# Heavy-Chain and Light-Chain Mutations Against a RelE/ParE Family Toxin

The target is a bacterial type II toxin-antitoxin system RelE/ParE family toxin.

Target sequence: MKLVIVPPALAELQDAADHYALQGGIKLGADFVAEFERVANLLLTIPQLGSPAHGARRYFMSKFPYCVIYQVIPDEVRILAVAHQRRRPGYWRGRNTKI

Starting antibody Fv, with each chain numbered sequentially from its own first residue: VH: QVQLPESGPRLVKPSETLSLTCSVSGERISPVLQSWTWIRQHPGKGLEWIGNIRRYEDTNYSPSLKTRLTISIDTSKNQFYLRLNSATAADTAVYYCARSDVIFLNIGGIYYNMDVWGQGTTVTVSS VL: DIVMTQSPLSLPVTPGEPASISCRSSQSLLNSNGNNYLDWYLQKPGQSPQLLIYLVSNRASGVPDRFSGSGSGTYFTLKISRVEAEDVGVYYCMQSLQSPYTFGQGTKVEIK

Predicted starting complex, target first:
Amino acid sequence: MKLVIVPPALAELQDAADHYALQGGIKLGADFVAEFERVANLLLTIPQLGSPAHGARRYFMSKFPYCVIYQVIPDEVRILAVAHQRRRPGYWRGRNTKI
Amino acid sequence: QVQLPESGPRLVKPSETLSLTCSVSGERISPVLQSWTWIRQHPGKGLEWIGNIRRYEDTNYSPSLKTRLTISIDTSKNQFYLRLNSATAADTAVYYCARSDVIFLNIGGIYYNMDVWGQGTTVTVSS
Amino acid sequence: DIVMTQSPLSLPVTPGEPASISCRSSQSLLNSNGNNYLDWYLQKPGQSPQLLIYLVSNRASGVPDRFSGSGSGTYFTLKISRVEAEDVGVYYCMQSLQSPYTFGQGTKVEIK
């Protein structure tokens, strides 16, 4: 089982971390990345942990108002979005792999 | 294809600062899930890990160089840097930069492999 | 610092025959996550090092299946089942369990 982060999701992760680094200092930005890494590991270990959301699955980060949107395909957990909770649900549609 | 050309002065005088640039082409630098590493190889010798940077300014330095060493990243220029103060003849080497992508492990934890290397640049520290 | 010791340091080979390189660490490379943080690199003549094997036994992209790695704890082995002329160069093991990351001295593989 491997973890893949699609380019739009990587951009969202980077933007969120940069936002926290600017607002709360470099350590807060690093803390956001560390929390994402913890969640990514968790989802790789227990892929069905998140709840269904608009053709994908969703798991909320415990320390930040963000969720990780992902899909599970053979031998892969694919991160589709790192989304602020206030973003319109389902905006990540179109990032799915065709299978 | 990702390429990591190293650049900087080929000759550095003793006591001066050795400064190198790794320019990244073929991808955007991501400080969030990548680790950027400097390695050197002394003439006729093996490889020596110098240090890395990840998560903005999370640096790890070789203890033998730590007091003289700074590694930094500039995402706007798509570059990362090596600065080694107070150079001596012992710093004469070929210097490589390397990229590591994060790999998430099934049981937990993360791993960084150095999957892309620059071509190397030779620096001589001599009068 | 974890000291990495390779054997042999020089390995003359005949194409078509197997080759084996060992790597010993001064401390266990086993992480609490069950993985051993041991990698193998190849530096071909006149080239930069390239990743060959990561986490003991995983081949990097594009690495032929004649290369295999094994071992655990403090003792690790790289094997080439049938050496080809393009396999010449210096092989390094490296640990990435703890900073500073450290390489073995290298094993020079060359055609006899």
């Amino acid at each position: 089982m491997k973890l893949v982060i699609v380019p739009p999701a990587l951009a969202e992760l980077q933007d969120a971390a940069d936002h926290y680094a600017l607002q709360g200092g470099i350590k807060l930005g690093a803390d956001f990345v560390a929390e994402f890494e913890r969640v990514a590991n968790l989802l790789l270990t227990i892929p069905q942990l998140g709840s269904p959301a608009h053709g994908a699955r969703r798991y909320f980060m415990s320390k930040f108002p963000y969720c990780v949107i992902y899909q599970v395909i053979p031998d892969e957990v694919r991160i589709l979005a790192v989304a602020h909770q206030r973003r319109r649900p389902g905006y990540w549609r179109g990032r799915n792999t065709k299978i | 294809q990702v390429q990591l050309p190293e650049s900087g002065p080929r000759l550095v005088k003793p006591s001066e600062t050795l400064s190198l640039t790794c320019s990244v082409s073929g991808e955007r630098i991501s400080p969030v899930l990548q680790s950027w590493t400097w390695i050197r190889q002394h003439p006729g010798k093996g490889l020596e890990w110098i240090g890395n940077i990840r998560r903005y300014e999370d640096t790890n330095y070789s203890p033998s160089l730590k007091t003289r060493l700074t590694i930094s990243i500039d995402t706007s220029k798509n570059q990362f840097y090596l600065r080694l103060n107070s150079a001596t003849a012992a710093d004469t080497a070929v210097y490589y930069c390397a990229r590591s992508d994060v790999i998430f492990l099934n049981i937990g934890g993360i791993y960084y492999n150095m999957d892309v290397w620059g071509q190397g640049t030779t620096v001589t520290v001599s009068s | 610092d974890i000291v990495m010791t390779q054997s042999p340091l020089s390995l003359p080979v005949t194409p078509g025959e197997p080759a084996s390189i060992s790597c010993r660490s001064s401390q266990s490379l086993l992480n609490s996550n069950g993985n051993n943080y041991l990698d193998w690199y190849l530096q071909k003549p006149g080239q930069s090092p390239q990743l060959l094997i990561y986490l003991v036994s995983n081949r990097a992209s594009g690495v032929p299946d004649r290369f295999s790695g094994s071992g655990s704890g403090t003792y690790f082995t790289l094997k080439i089942s049938r050496v080809e002329a393009e396999d010449v160069g210096v092989y390094y093991c490296m640990q990435s369990l703890q900073s500073p990351y450290t390489f073995g001295q290298g094993t020079k593989v060359e055609i006899k």

All structures and outcomes below, binding effects included, are computed estimates that only experiments could confirm.

## 1. Heavy-chain L33N + G108L

Problem. Heavy-chain L33 lies in CDR-H1 and G108 in CDR-H3. What happens when the first becomes asparagine and the second leucine?

Solution. The pair brings a large predicted loss, so the starting design remains the running best. L33 rests against target L10 and L13, while G108 has only slight contact with target N41 and T45. The variant's modelled pose is too uncertain to show what replaces these contacts. Polar N33 probably suits the greasy L10/L13 patch poorly, but the two mutations are not separated.

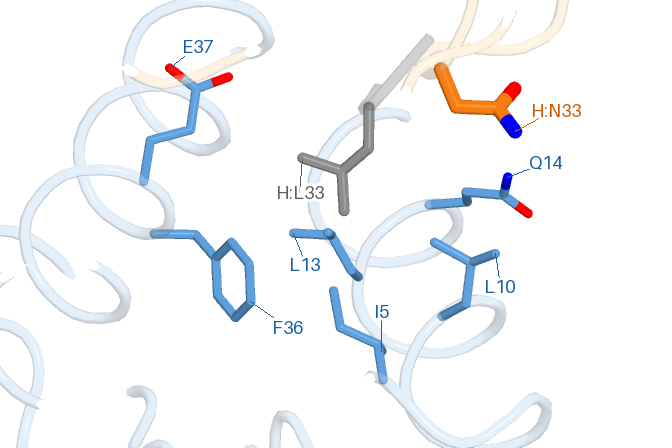
Heavy-chain L33N, with the old side chain gray, the new one orange and target residues including L10 and L13 blue. Dashes in these pictures mark polar contacts in a single prediction; a bond that most other predictions lack is treated as absent in the text.

## 2. Heavy-chain S30G + R55D

Problem. S30 sits in heavy-chain CDR-H1, R55 in CDR-H2. How does the variant with glycine and aspartate compare?

Solution. A large predicted loss follows, and neither mutation is kept. In the running best, S30 hydrogen-bonds to target Q14. R55 forms a salt bridge with target E37 and lies against target V33 and A34. No reliable pose emerges for the variant. D55 would place a negative charge where a positive one had faced E37, a likely source of repulsion, though S30G may contribute too.

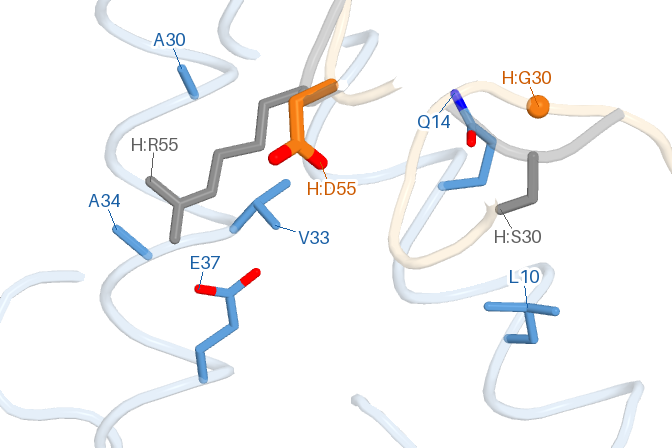
Heavy-chain S30G and R55D, with target residues including Q14, V33, A34 and E37.

## 3. Heavy-chain F104Y

Problem. F104 is in heavy-chain CDR-H3. Tyrosine keeps the aromatic ring and adds a hydroxyl. Does the addition help?

Solution. This single mutation gives a plain predicted loss, and F104 stays. F104 touches target L3, E37 and A40. Y104 keeps L3 and E37, adds I5 and F36, and gains a hydrogen bond to E37, but gives up A40. Elsewhere, heavy-chain Y56 loses its contact with target A17 and its hydrogen bond to the backbone of D18, and the backbone of heavy-chain G109 loses its bond to target N41. The local gains perhaps fail to repay these losses.

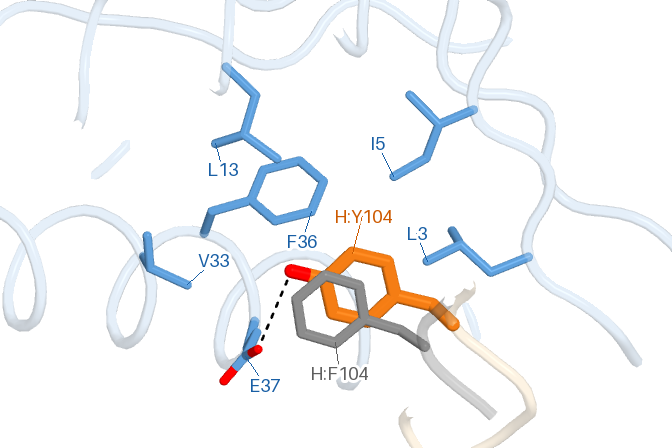
Heavy-chain F104Y, with the old binder laid onto the new pose and target residues including L3, I5, F36 and E37.

## 4. Heavy-chain L33R + Y112E

Problem. This variant puts arginine at L33 in heavy-chain CDR-H1 and glutamate at Y112 in CDR-H3. What is the predicted effect?

Solution. Another large predicted loss; the running best is unchanged. L33 covers target L10 and L13, and Y112 only grazes target E37. The new pose is not dependable enough to read. Two mismatches are plausible: a charged R33 against a greasy patch, and a negative E112 near the negative E37. Their shares cannot be told apart.

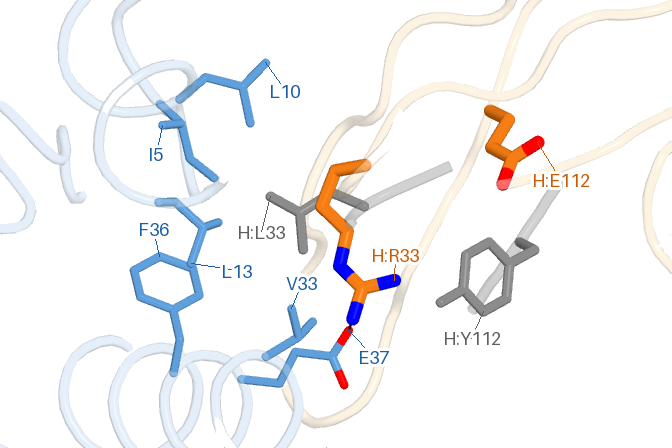
Heavy-chain L33R and Y112E, with target residues including L10, L13 and E37.

## 5. Heavy-chain F104I

Problem. Position 104 of heavy-chain CDR-H3 returns, now with isoleucine, which is greasy but not aromatic. Can it stand in for phenylalanine?

Solution. It cannot, by this estimate: the predicted loss is large, and F104 is retained. F104 reaches target L3, E37 and A40, whereas I104 comes without a trustworthy pose. Being greasy is apparently not enough here. The smaller, ringless side chain probably covers less of this surface.

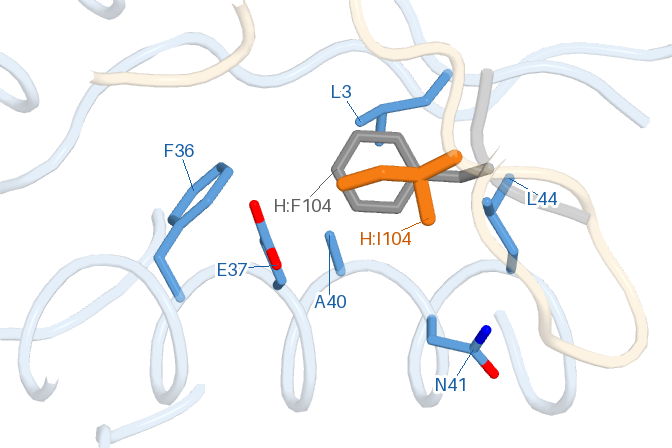
Heavy-chain F104I, with target residues including L3, E37 and A40.

## 6. Heavy-chain S30T + light-chain S99T

Problem. One mutation falls in heavy-chain CDR-H1, the other in light-chain CDR-L3. Each adds a methyl group to a serine. Does the balance shift?

Solution. There is essentially no predicted change, and the running best stays as it was. S30 hydrogen-bonds to target Q14; T30 gives up that bond and rests on target L10 instead. Light-chain position 99 has no steady target contact before or after. Perhaps the greasy contact offsets the missing hydrogen bond.

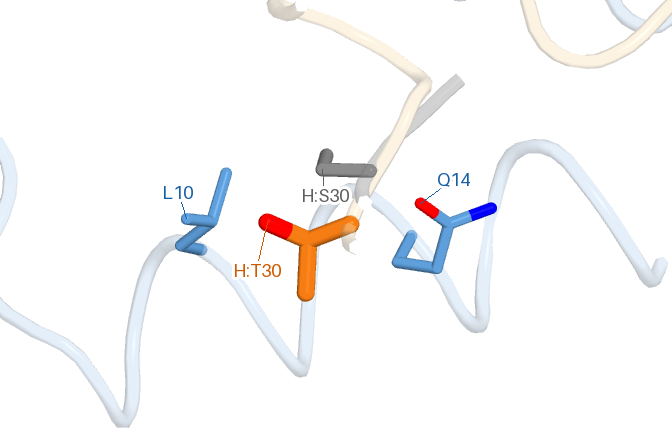
Heavy-chain S30T, with target residues L10 and Q14.

## 7. Heavy-chain V32I

Problem. V32 sits in heavy-chain CDR-H1. Isoleucine is the same kind of side chain, one carbon larger. Is there a use for that carbon?

Solution. The result is a plain predicted loss, so V32 is kept. V32 touches target L13, Q14 and V33. I32 holds on to V33 and picks up A17, but leaves L13 and Q14. The larger side chain seems to settle differently, trading two contacts for one.

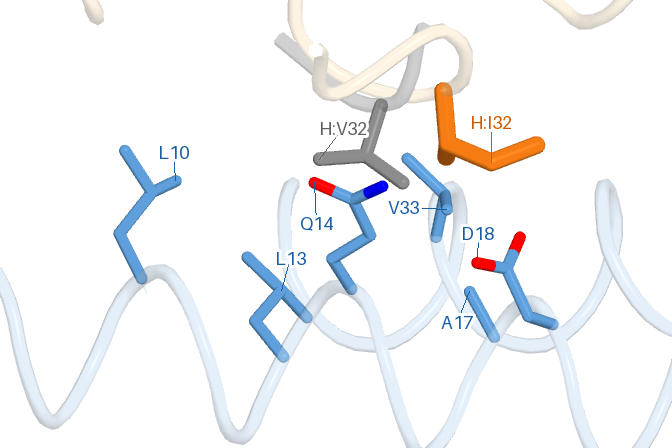
Heavy-chain V32I, with target residues including L13, Q14, A17 and V33.

## 8. Heavy-chain L33I + Y56F

Problem. L33 in heavy-chain CDR-H1 changes to its isomer, isoleucine, while Y56 in CDR-H2 loses its hydroxyl. How does the variant fare?

Solution. The predicted loss is large, and neither mutation is carried forward. L33 lies on target L10 and L13. Y56 hydrogen-bonds to the side chain of target D18 and to the backbone of A17 and D18, and also touches A17, I26 and G29. The variant has no pose clear enough to compare. F56 cannot make the hydroxyl's hydrogen bonds, which may matter, but L33I remains a possible cause as well.

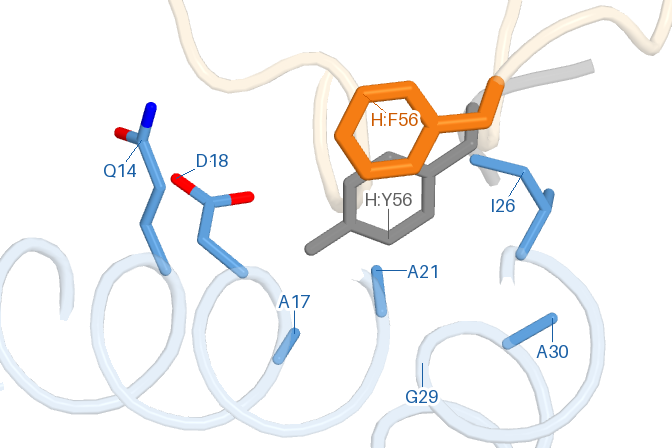
Heavy-chain Y56F, with target residues including A17, D18, I26 and G29.

## 9. Heavy-chain V32L

Problem. Heavy-chain position 32 is tested again, with leucine: as large as isoleucine but branched differently. What does the change of shape do?

Solution. Leucine brings a large predicted loss, and V32 stays in the running best. The valine's contacts with target L13, Q14 and V33 have no readable counterpart, because the L32 pose is not reliable. Like isoleucine, leucine is bulkier than valine, which suggests limited room at this spot.

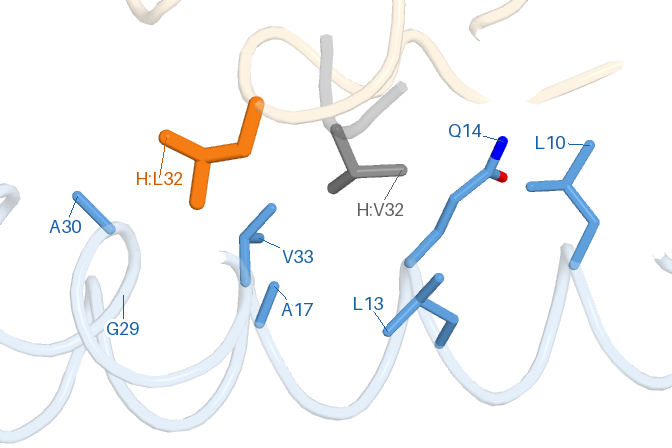
Heavy-chain V32L, with target residues including L13, Q14 and V33.

## 10. Heavy-chain I110K + light-chain N35Y

Problem. I110 is in heavy-chain CDR-H3 and N35 in light-chain CDR-L1. What do lysine and tyrosine do in their places?

Solution. Together they yield a plain predicted gain, and both enter the running best. I110 has only slight contact with target E37 and N41; K110 lies against E37 and forms a salt bridge with it. Light-chain position 35 has no steady target contact in either version. The opposite charges of K110 and E37 are the likelier explanation, though the pair was never split.

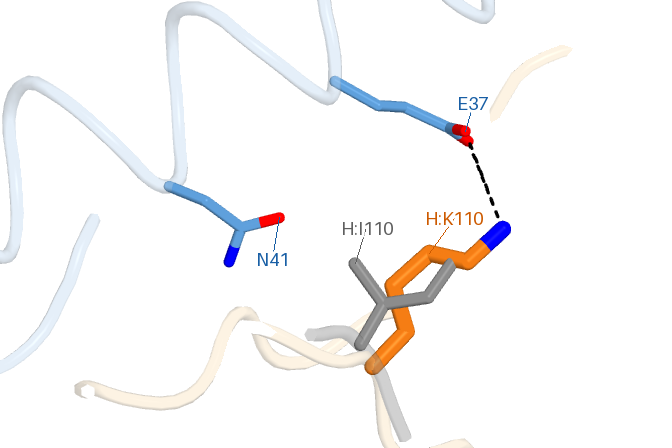
Heavy-chain I110K, with target residues E37 and N41.

## 11. Heavy-chain S30V + Y56L

Problem. Starting from the running best with heavy-chain K110 and light-chain Y35, S30 in CDR-H1 becomes valine and Y56 in CDR-H2 becomes leucine. What follows?

Solution. A large predicted loss, so both mutations are dropped. V30 keeps the contact of S30 with target L10 but not its hydrogen bond to Q14. L56 loses every hydrogen bond Y56 makes to target A17 and D18, and only skims A21, I26, G29 and A30. Leucine has neither hydroxyl nor ring, a probable handicap here, although S30V is not ruled out.

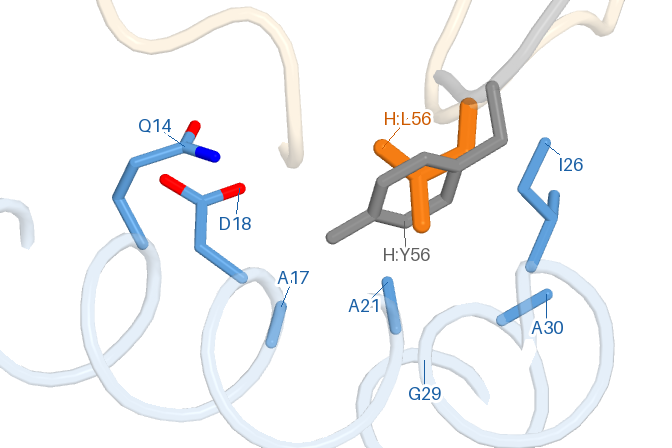
Heavy-chain Y56L, with target residues including A17, D18, I26 and G29.

## 12. Heavy-chain L33S

Problem. Here L33 in heavy-chain CDR-H1 changes alone, to the small, polar serine. How much depends on this one side chain?

Solution. A great deal, it seems: the predicted loss is large, and L33 remains. The leucine covers target L10 and L13, while S33 has just a faint contact with L10. Y56 also loses its hydrogen bond to the backbone of target A17 and its contact with A21, and the backbone of heavy-chain L105 loses its bond to target N41. Serine is probably too small and polar to cover the greasy patch.

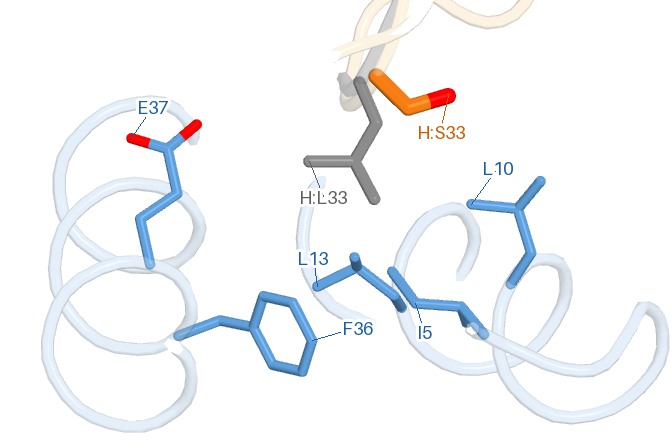
Heavy-chain L33S, with target residues including L10 and L13.

## 13. Heavy-chain L33P + K110R

Problem. Proline replaces L33 in heavy-chain CDR-H1, and arginine replaces K110 in CDR-H3, keeping the positive charge. What is the outcome?

Solution. The variant takes a large predicted loss, leaving L33 and K110 in place. L33 rests on target L10 and L13; K110 touches target E37 and forms a salt bridge with it. The new contacts cannot be read with confidence. Proline's rigid ring may disturb the loop, but the test cannot say whether K110R is harmless.

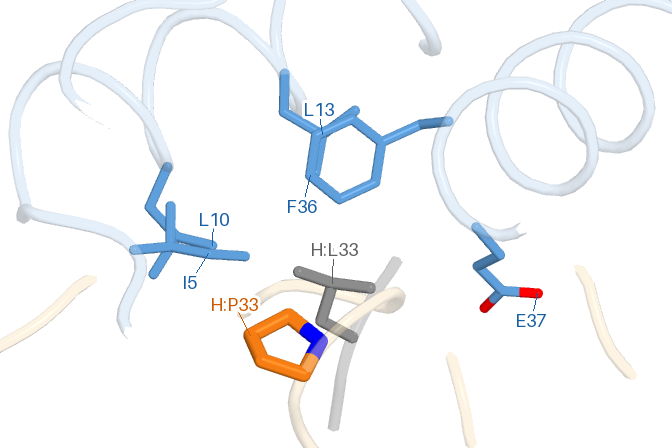
Heavy-chain L33P, with target residues including L10 and L13.

## 14. Heavy-chain N106E

Problem. N106 is in heavy-chain CDR-H3. Glutamate is longer and negatively charged. What does it change?

Solution. The single mutation earns a plain predicted gain, and E106 joins the running best. N106 has only slight contact with target M1 and L44. The E106 side chain lies against both and hydrogen-bonds to the backbone of M1, while its own backbone bonds to target T45. The longer side chain probably reaches M1 better.

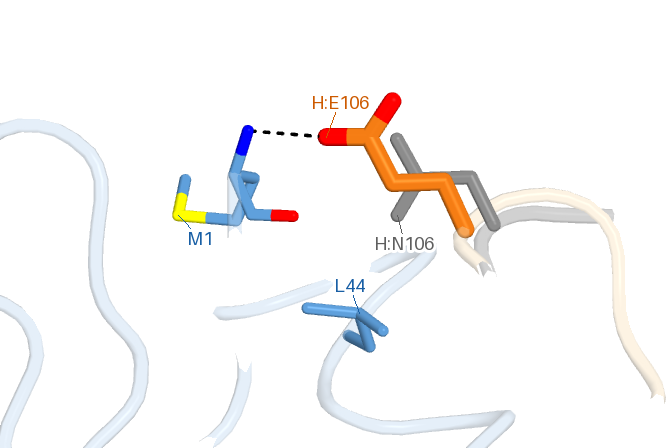
Heavy-chain N106E, with target residues M1 and L44.

## 15. Heavy-chain S30W

Problem. With E106 now in the running best, S30 in heavy-chain CDR-H1 changes to tryptophan, the largest side chain. Is there space for it?

Solution. There appears to be: this is a plain predicted gain, and W30 is adopted. S30 touches target L10 and hydrogen-bonds to Q14. W30 gives up that bond but spreads over L10, A11 and Q14. The E106 backbone bond to target T45 also disappears. The broad aromatic surface plausibly outweighs both lost bonds.

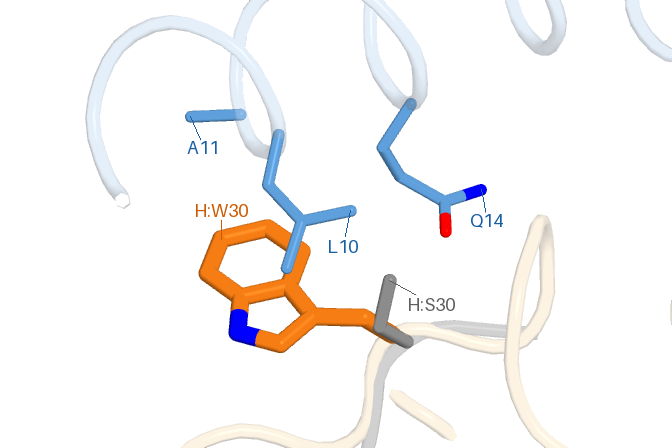
Heavy-chain S30W, with target residues L10, A11 and Q14.

## The overall best

The last variant is the best overall, a large predicted gain over the starting design. It carries heavy-chain S30W, N106E and I110K, plus light-chain N35Y.

Final design: VH: QVQLPESGPRLVKPSETLSLTCSVSGERIWPVLQSWTWIRQHPGKGLEWIGNIRRYEDTNYSPSLKTRLTISIDTSKNQFYLRLNSATAADTAVYYCARSDVIFLEIGGKYYNMDVWGQGTTVTVSS VL: DIVMTQSPLSLPVTPGEPASISCRSSQSLLNSNGYNYLDWYLQKPGQSPQLLIYLVSNRASGVPDRFSGSGSGTYFTLKISRVEAEDVGVYYCMQSLQSPYTFGQGTKVEIK

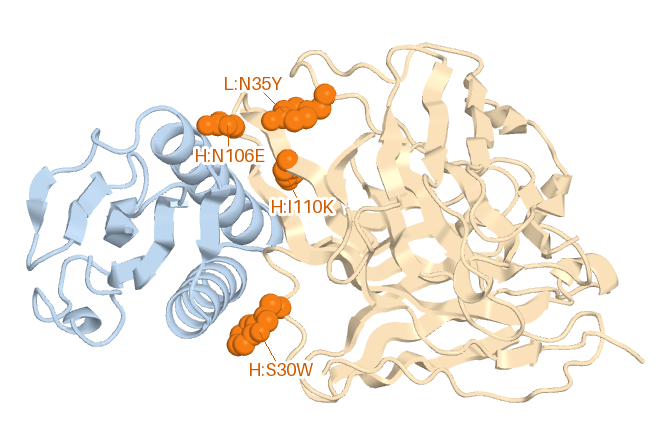
The whole final complex, with the target pale blue, the binder pale orange and the side chains that differ from the start shown as orange spheres.

## What this target wants from a binder

The predictions favor a heavy chain that does nearly all the work, through greasy contacts flanked by well-placed charge.

In CDR-H1, they favor leucine at 33 over target L10 and L13. Serine alone is costly there; asparagine, arginine, proline and isoleucine also fail, but only in company. Valine suits position 32, where both larger greasy residues lose. Position 30 favors broad, aromatic tryptophan, and its hydrogen bond to target Q14 looks dispensable.

In CDR-H2, tyrosine at 56 combines ring contacts with hydrogen bonds to target A17 and D18. Phenylalanine and leucine both lose, each alongside another mutation. Arginine at 55 pairs with target E37, and a negative charge there is best avoided, with the same caveat.

In CDR-H3, phenylalanine at 104 is favored over tyrosine and isoleucine. Glutamate at 106 gains beside target M1. Lysine at 110 suits target E37, though its gain came together with light-chain N35Y, and arginine there remains unresolved.